Minibinder substitutions against a Bacteroidota Mrr-like domain

The target is a restriction system protein Mrr-like N-terminal domain-containing protein from Bacteroidota; the sequence may cover just one domain.

Target sequence: MPEKAPAVIKGGFRKRSLPMSVDYRPMYKIGLVTLILDMVSSGGKSSLNKLHFFVWSLKSAKNREYIKQIIDSNRTEDIVSWGVEPALNKALLLGVAEGLFQLQNGKYALTQRGKQFAGTIQQDKTLFAPEKQFLAAIGKRTVTEKFMSDLTQKISS

Starting 79-residue minibinder: MTPEERREYVREQMKELLEEVKSNPSSEEAYEFARYYFKINPDADADLFDYLIEQGKSFEQAVLDIVIPYQIYLEIKEQ

Computed backbone of the complex, before any changes:
Amino acid sequence: MPEKAPAVIKGGFRKRSLPMSVDYRPMYKIGLVTLILDMVSSGGKSSLNKLHFFVWSLKSAKNREYIKQIIDSNRTEDIVSWGVEPALNKALLLGVAEGLFQLQNGKYALTQRGKQFAGTIQQDKTLFAPEKQFLAAIGKRTVTEKFMSDLTQKISS
Amino acid sequence: MTPEERREYVREQMKELLEEVKSNPSSEEAYEFARYYFKINPDADADLFDYLIEQGKSFEQAVLDIVIPYQIYLEIKEQ
């Protein structure tokens, strides 16, 4: 009997026609949004623009370092652009439908259930470790809604 | 099975898997071991797992960030 997983299942993880595991992929993105709302959103509320900004920032260590350097230098004008992610809007819709997020006056916030989710994720040191470290370093007062509004106007559109 | 027991099982399987594939968790071998130990639908998760590895997460970090938030959600949903 093999002591390890069978090696003959080659390409099984990478070879696919049209597979989707809805349960895991949405909760990953919802987890990121939850952390943003919990850790960098004053009053626990965030505009859609701010959520896109932070989700993009969290995509890679390179993006996190880029944003952190600009914030540390107090030079918001060096931010040229950040990506918009269609998958984020779907995750937000699902998060609202599952009772984790609520949309009020154009802003997203954690529900009571969402705060429980955030708290449990925060207590587990193995989850989203580099993302948590980055968000904690930014804090709730650095990237305000005014900051996002000014930045969005500078980039135009 | 309790949600806490599920999470601990995942962590133990991760440790064993990492020891077996040495320290290169981005390999196809590491992904196949994850499929073997978790018995999930890895074809749908393969793209996300590969993405997280490409972004610099360890095998353990990537699998836990994919699996555990769902388990936490189930705990909360059933309250």

The site combines the target's hydrophobic Tyr24, Met27, Tyr28, Phe117, Leu127 and Phe128 with charged residues such as Lys59, Glu98, Asp124 and Glu131. The starting binder covers it mainly with helices 3 and 4. All structures and changes in binding here come from computation, not experiment. Each variant is built on and compared with the parent, the best design up to that point.

1. Tyr31Met, Pro42Ala, Leu52Ile and Ile76Leu together are computed to be strongly unfavorable. No reliable binding pose emerges. In the parent, positions 31 and 42 make no lasting target contact, Leu52 rests on the target's Tyr28, and Ile76 meets its Arg113, Gln116 and Phe117. Both interface changes are conservative, and the contacts do not explain so large a loss.

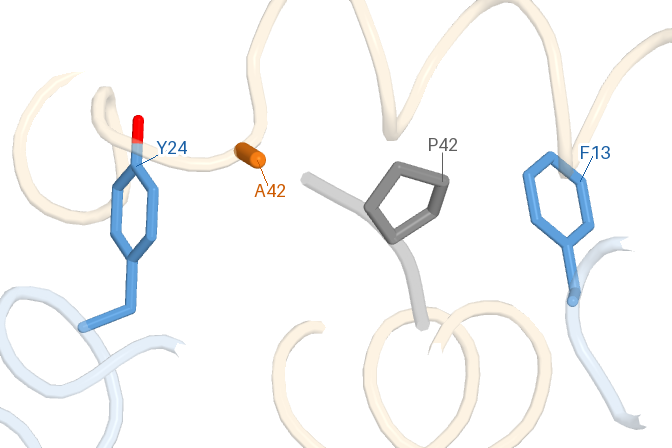
Pro42Ala overlaid on the parent's pose with target Phe13 and Tyr24; close-ups show old side chains gray, new ones orange and target residues blue. Each close-up shows one of several predicted models, with close polar atoms joined by dashes; a bond that most other predictions lack is treated as absent in the text.

2. The combination of Tyr31Met, Phe33Met, Lys57Ala and Asp65Leu is computed to be very unfavorable, and the model cannot place it with confidence. Alanine cannot keep Lys57's salt bridge to the target's Glu131, nor can leucine accept Asp65's hydrogen bond from the backbone of target Phe128. Those losses may outweigh removing a negative charge near Glu131, although Tyr31Met, shared with variant 1, is also a suspect.

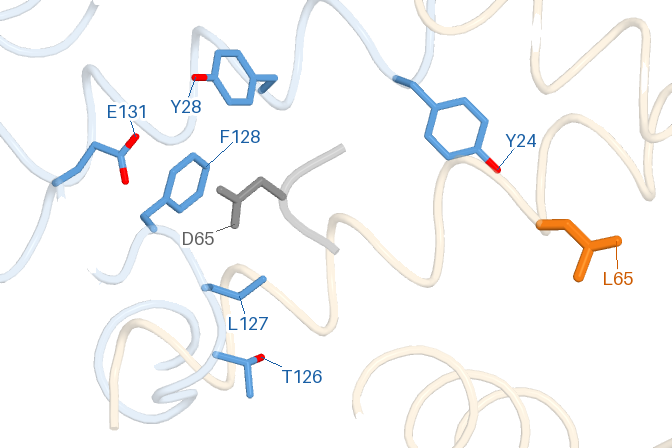
Asp65Leu overlaid on the parent's pose, with target Tyr28, Phe128 and Glu131.

3. Arg6Glu, Gln55Asn, Ile68Leu and Ile72Tyr are computed to be favorable, and this variant becomes the parent. Tyr72 keeps isoleucine's contacts with the target's Phe117 and Thr120, reaches Leu127 and hydrogen-bonds to Asp124. A ring tipped with a hydroxyl plausibly suits this greasy patch with an acidic edge. Leu68 stays on target Leu127, Asn55 lies against Lys59 instead of Ser60, and Glu6 grazes the target. The pose shifts, costing Tyr51 and Asp65 their hydrogen bonds to the target backbone.

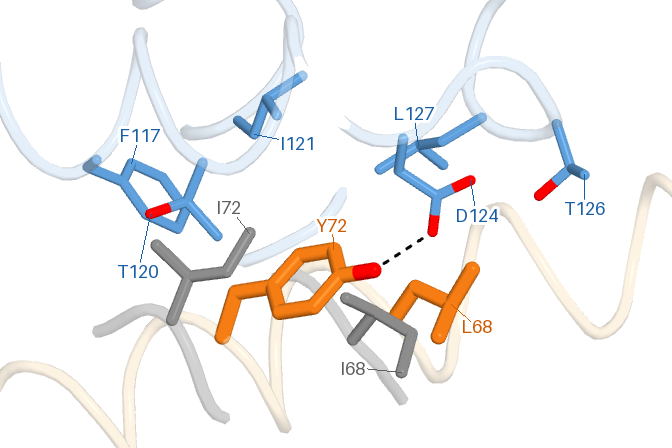
Ile72Tyr and Ile68Leu with target Phe117, Thr120, Asp124 and Leu127.

4. With Val10Tyr, Ile40Tyr, Gln61His and Pro69Lys, the change is computed to be strongly unfavorable. No dependable complex is found. Pro69 normally nestles among the target's Met27, Leu127 and Phe128, a likely poor home for a long, charged lysine. Tyrosine may also be too bulky where Val10 meets target Val22. Positions 40 and 61 have no lasting contact in the parent.

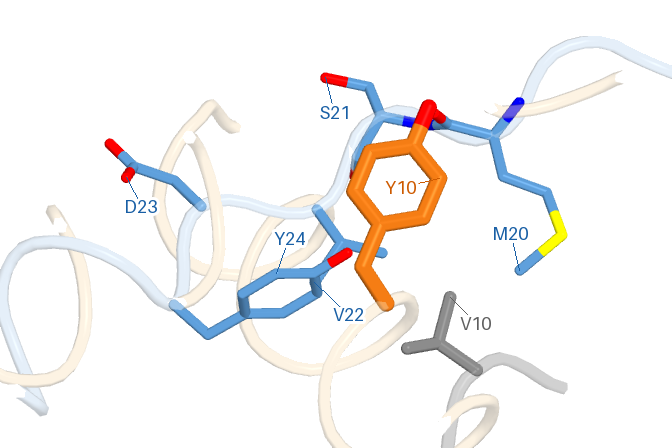
Val10Tyr overlaid on the parent's pose, with target Met20, Val22 and Tyr24.

5. Glu29Ala, Glu32Lys, Phe33Tyr and Ala44Gly are computed to be roughly neutral, so the parent is kept. As the binder repositions, residue 29 leaves the target's Ile9, and residue 33 trades Phe13 and Arg14 for a glancing touch on Tyr24. Positions 32 and 44 lose only faint contacts. A new salt bridge from binder Lys22 to target Asp124 may compensate, or the lost contacts may matter little.

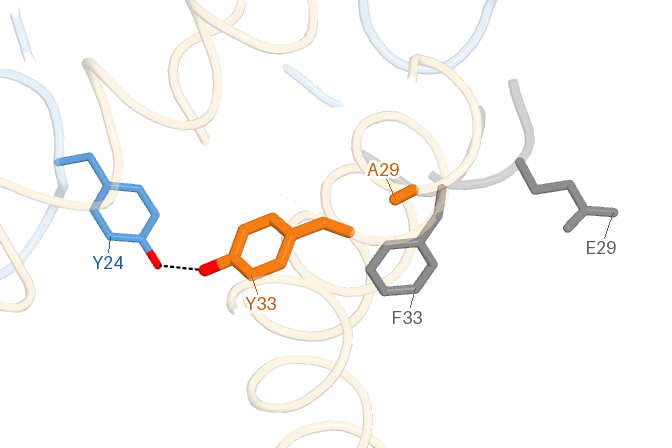
Phe33Tyr and Glu29Ala with target Tyr24, the old binder overlaid on the new pose.

6. Glu20Asp, Tyr51His, Leu68Ala and Tyr72Met are computed to be unfavorable as a set. Met72 still covers the target's Phe117, Thr120 and Leu127 but cannot hydrogen-bond to Asp124. Ala68 offers target Leu127 less surface, and Asp20 only skims Phe13. In the shifted pose, His51 and Asp65 gain hydrogen bonds to the target backbone, apparently too little to make up the difference.

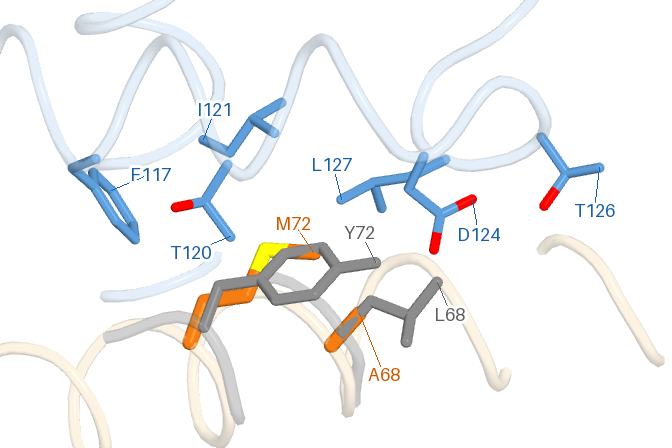
Tyr72Met and Leu68Ala with target Phe117, Thr120, Asp124 and Leu127.

7. A variant carrying Arg11Lys, Asn41Gln, Ala44Ser and Ile76Leu is computed to be very unfavorable. Its placement on the target is unresolved. In the parent, Arg11 has no persistent contact, Asn41 brushes the target's Met20 and Val22, and Ala44 brushes Arg25; only Ile76 packs substantially. Nothing in these contacts accounts for such mild changes costing so much.

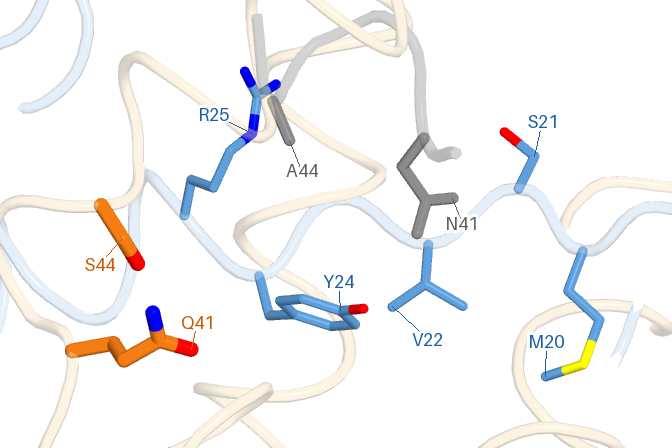
Asn41Gln and Ala44Ser overlaid on the parent's pose, with target Met20, Val22 and Arg25.

8. Ala44Ser, Tyr51Glu, Tyr73Trp and Ile76Leu are computed to be favorable, and all four carry forward. Glu51 turns simple packing against the target's Lys59 into a salt bridge. Trp73 gives up tyrosine's hydrogen bond to target Glu98 and its contact with Leu100, but lays a broader ring against Met27 and Phe117. Leu76 keeps isoleucine's partners, Ser44 makes no stable contact, and Asp65 regains its bond to the target's Phe128 backbone. Ala44Ser and Ile76Leu, both in variant 7, are thus tolerated in this setting.

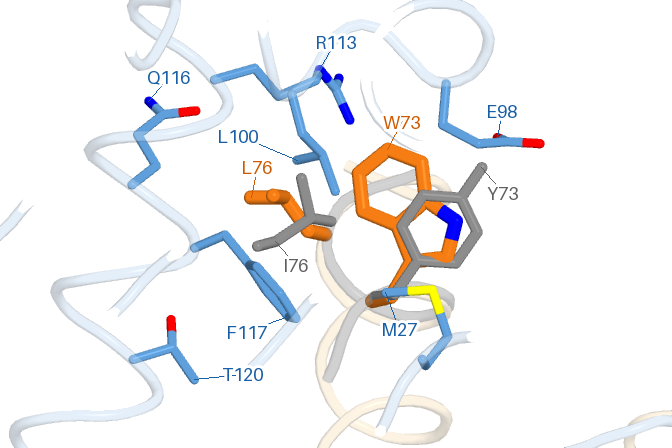
Tyr73Trp and Ile76Leu with target Met27, Glu98, Arg113 and Phe117.

9. Combining Phe33Tyr, Pro42Val, Lys57Arg and Leu68Met is computed to be unfavorable. Arg57 keeps the salt bridge to the target's Glu131 but comes close to its Arg64, which may repel it. Met68 stays on target Leu127, Tyr33 exchanges Leu18 for Ile9, and Val42 reaches Tyr24. The pose moves, separating binder Val10, Phe38 and Leu48 from target Val22, Tyr24 and Arg25, respectively.

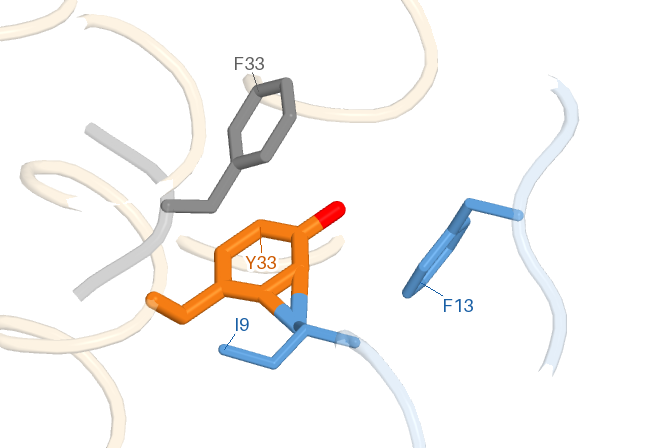
Phe33Tyr with target Ile9 and Phe13, the old binder overlaid on the new pose.

10. Glu29Asp, Phe33Leu, Leu52Ser and Tyr70Ile are computed to have an unfavorable effect. Three side chains lose hydrophobic coverage as the pose changes: Ser52 hardly reaches the target's Tyr28, Ile70 keeps Tyr24 and Met27 but loses Val22, and Leu33 leaves Phe13 and Leu18. This thinner packing probably outweighs Asp29's new salt bridge to target Lys10.

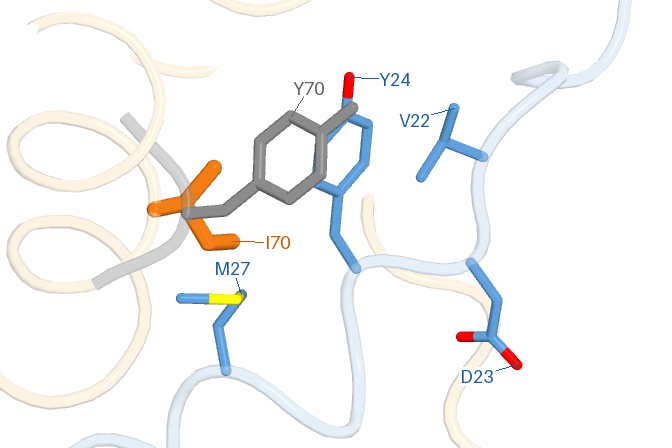
Tyr70Ile with target Val22, Tyr24 and Met27.

11. Introducing Arg7Tyr, Ala30Phe and Ile66Tyr is computed to be unfavorable. Tyr66 extends beyond the target's Tyr24 to Arg25 and Tyr28, but neither Tyr7 nor Phe30 holds a contact, whereas Ala30 touched target Phe13. The binder shifts, and its Val10 and Met14 come away from target Val22 and Tyr24. The added bulk may displace existing packing.

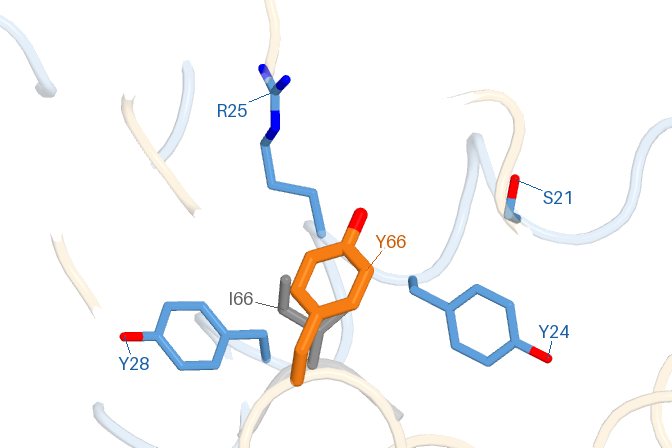
Ile66Tyr with target Tyr24, Arg25 and Tyr28.

12. For Arg11His, Asp65Gly and Ile66Val, the result is computed to be unfavorable. Gly65 loses the hydrogen bond to the target's Phe128 backbone and most of the packing on Tyr28 and Phe128; glycine may also loosen helix 4. Val66 still meets target Tyr24, while His11 loses a marginal touch there. As in variant 2, removing the charge near target Glu131 brings no net gain.

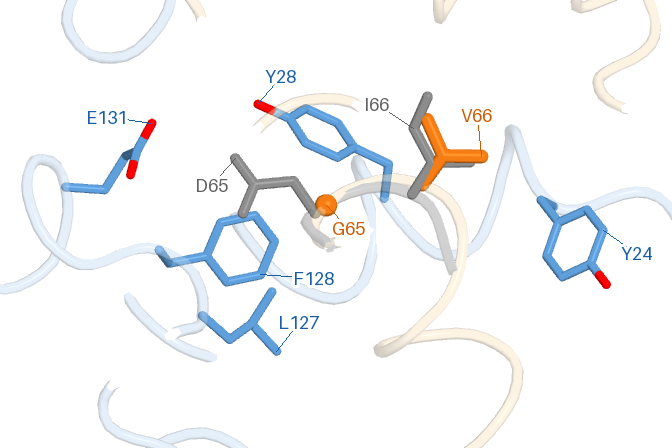
Asp65Gly and Ile66Val with target Tyr24, Tyr28, Phe128 and Glu131.

13. Glu29Ser, Leu68Ile, Tyr72Leu and Trp73Tyr are computed to be strongly unfavorable. In an altered pose, Leu72 loses the target's Asp124 and Leu127, touching only Thr120 and Ile121. Tyr73 recovers its hydrogen bond to target Glu98, Ile68 remains on Leu127, and Ser29 stays clear. Since Ile68 and Tyr73 both occur in earlier parents, the missing Tyr72 is a plausible cause, though it is not tested alone.

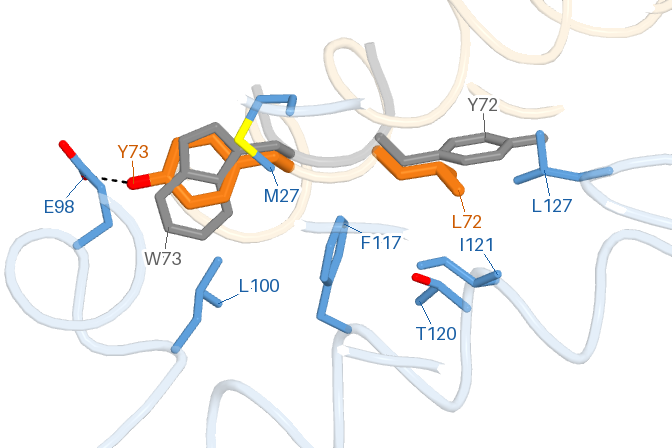
Trp73Tyr and Tyr72Leu with target Met27, Glu98, Thr120 and Leu127.

14. Together, Glu6Gln, Tyr31Gln, Leu52Tyr and Asp65Lys are computed to be very unfavorable, leaving no trustworthy pose. Lysine might seem to complement the target's Glu131, but it cannot accept Asp65's hydrogen bond from the Phe128 backbone. Tyr52 may crowd target Tyr28, and Gln6 alters a hydrogen-bond partner of target Ser21. Tyr31 has no lasting contact, so any effect there may involve the binder's own fold.

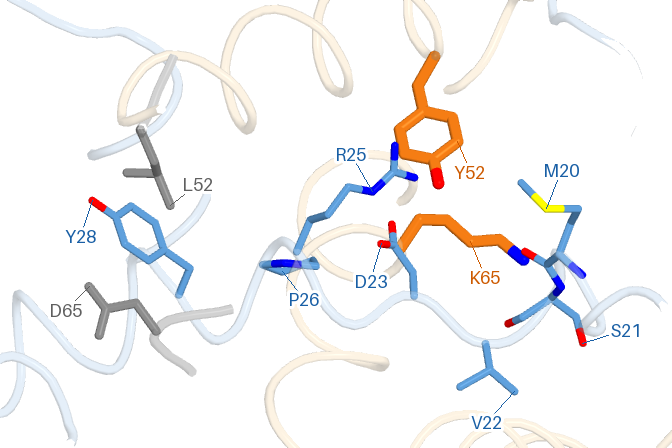
Asp65Lys and Leu52Tyr overlaid on the parent's pose, with target Arg25 and Tyr28.

15. Pro42Ser, Asp45Ser and Leu64Ile are computed to be strongly favorable, giving a new parent. Pro42 and Asp45 offered little contact, whereas both serines hydrogen-bond to the backbone of the target's Val22, and Ser45 also to that of Tyr24. Small, uncharged hydroxyl groups probably let the binder approach this stretch closely, and binder Ser44 now bonds to target Asp23. Ile64 packs on target Thr126 and Leu127, which leucine only grazed. The pose shifts, and several contacts with target Phe13 disappear.

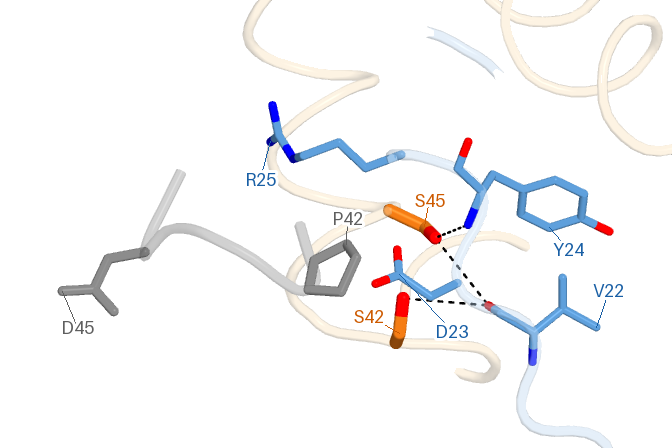
Asp45Ser and Pro42Ser with target Val22 through Arg25, the old binder overlaid on the new pose.

16. The set Glu16Asp, Ser42Ala, Lys57Tyr and Leu68Gln is computed to be strongly unfavorable. Ala42 loses the hydrogen bond to the target's Val22 backbone. Tyr57 replaces the salt bridge to target Glu131 with hydrogen bonds to Glu131, Arg64 and the Leu58 backbone, and Gln68 puts a polar amide against hydrophobic Leu127. Any of these could contribute, and Asp16's new contact with target Phe13 does not rescue the variant.

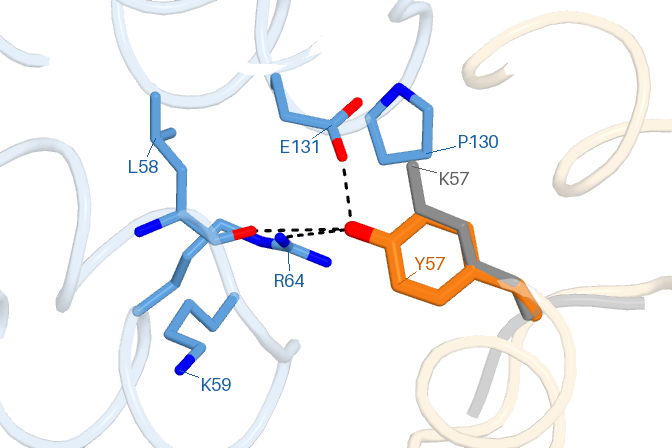
Lys57Tyr with target Leu58, Arg64 and Glu131.

17. Ser44Ala, Gln61Ala, Ile66Val and Tyr72Asn are computed to be very unfavorable, and no convincing complex results. The alanines remove side chains that hydrogen-bond to the target: Ser44 to Asp23 and Arg25, and Gln61 to the Thr126 backbone. Asn72 is probably too short to cover target Leu127 while reaching Asp124, and Val66 trims a side chain resting on Tyr24.

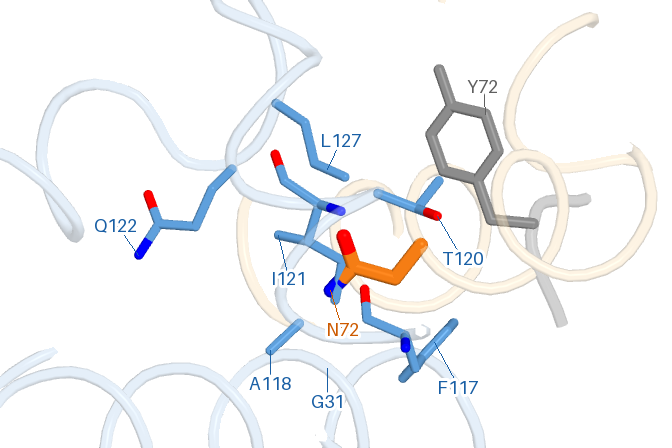
Tyr72Asn overlaid on the parent's pose, with target Phe117, Thr120 and Leu127.

Variant 15 is the best design overall, combining the substitutions of variants 3, 8 and 15. It is computed to be far more favorable than the start, with a confidently modelled interface.

Final sequence: MTPEEEREYVREQMKELLEEVKSNPSSEEAYEFARYYFKINSDSSADLFDELIENGKSFEQAVIDIVLPYQYWLELKEQ

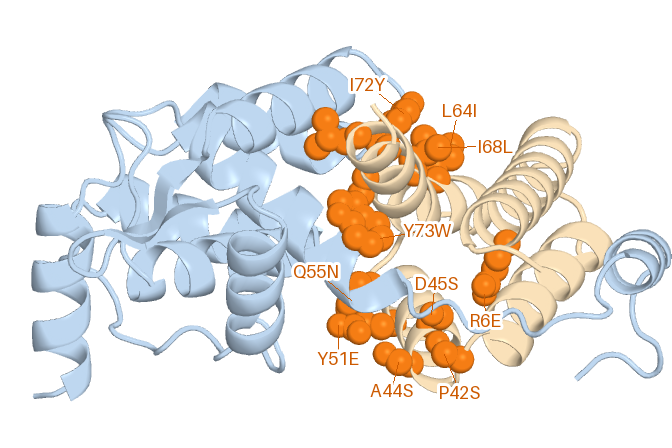
The final complex, with the target pale blue, the binder pale orange and side chains that differ from the start as orange spheres.

Because substitutions come in groups, each position's role is an inference. On helix 4, the predictions favor hydrophobic side chains against the target's Tyr24, Met27, Phe117, Leu127 and Phe128: Ile64, Ile66, Leu68, Pro69, Tyr70, Trp73 and Leu76. Position 72 does best as tyrosine, which packs while hydrogen-bonding to target Asp124. On helix 3, Leu48 and Leu52 cover target Tyr28.

For polar contacts, the predictions favor small serines at binder positions 42, 44 and 45 along the target's Val22 to Arg25, and Asp65 at the Phe128 backbone despite nearby Glu131. Binder Lys57 pairs with target Glu131, and Glu51 with a basic residue, Arg25 in the final pose. Contacts with target Phe13 appear dispensable. The predictions argue against replacing Asp65 or Tyr72, stripping the serine hydroxyls, placing polar or charged side chains at 52, 68 or 69, and adding aromatic bulk at 10, 52 or 66.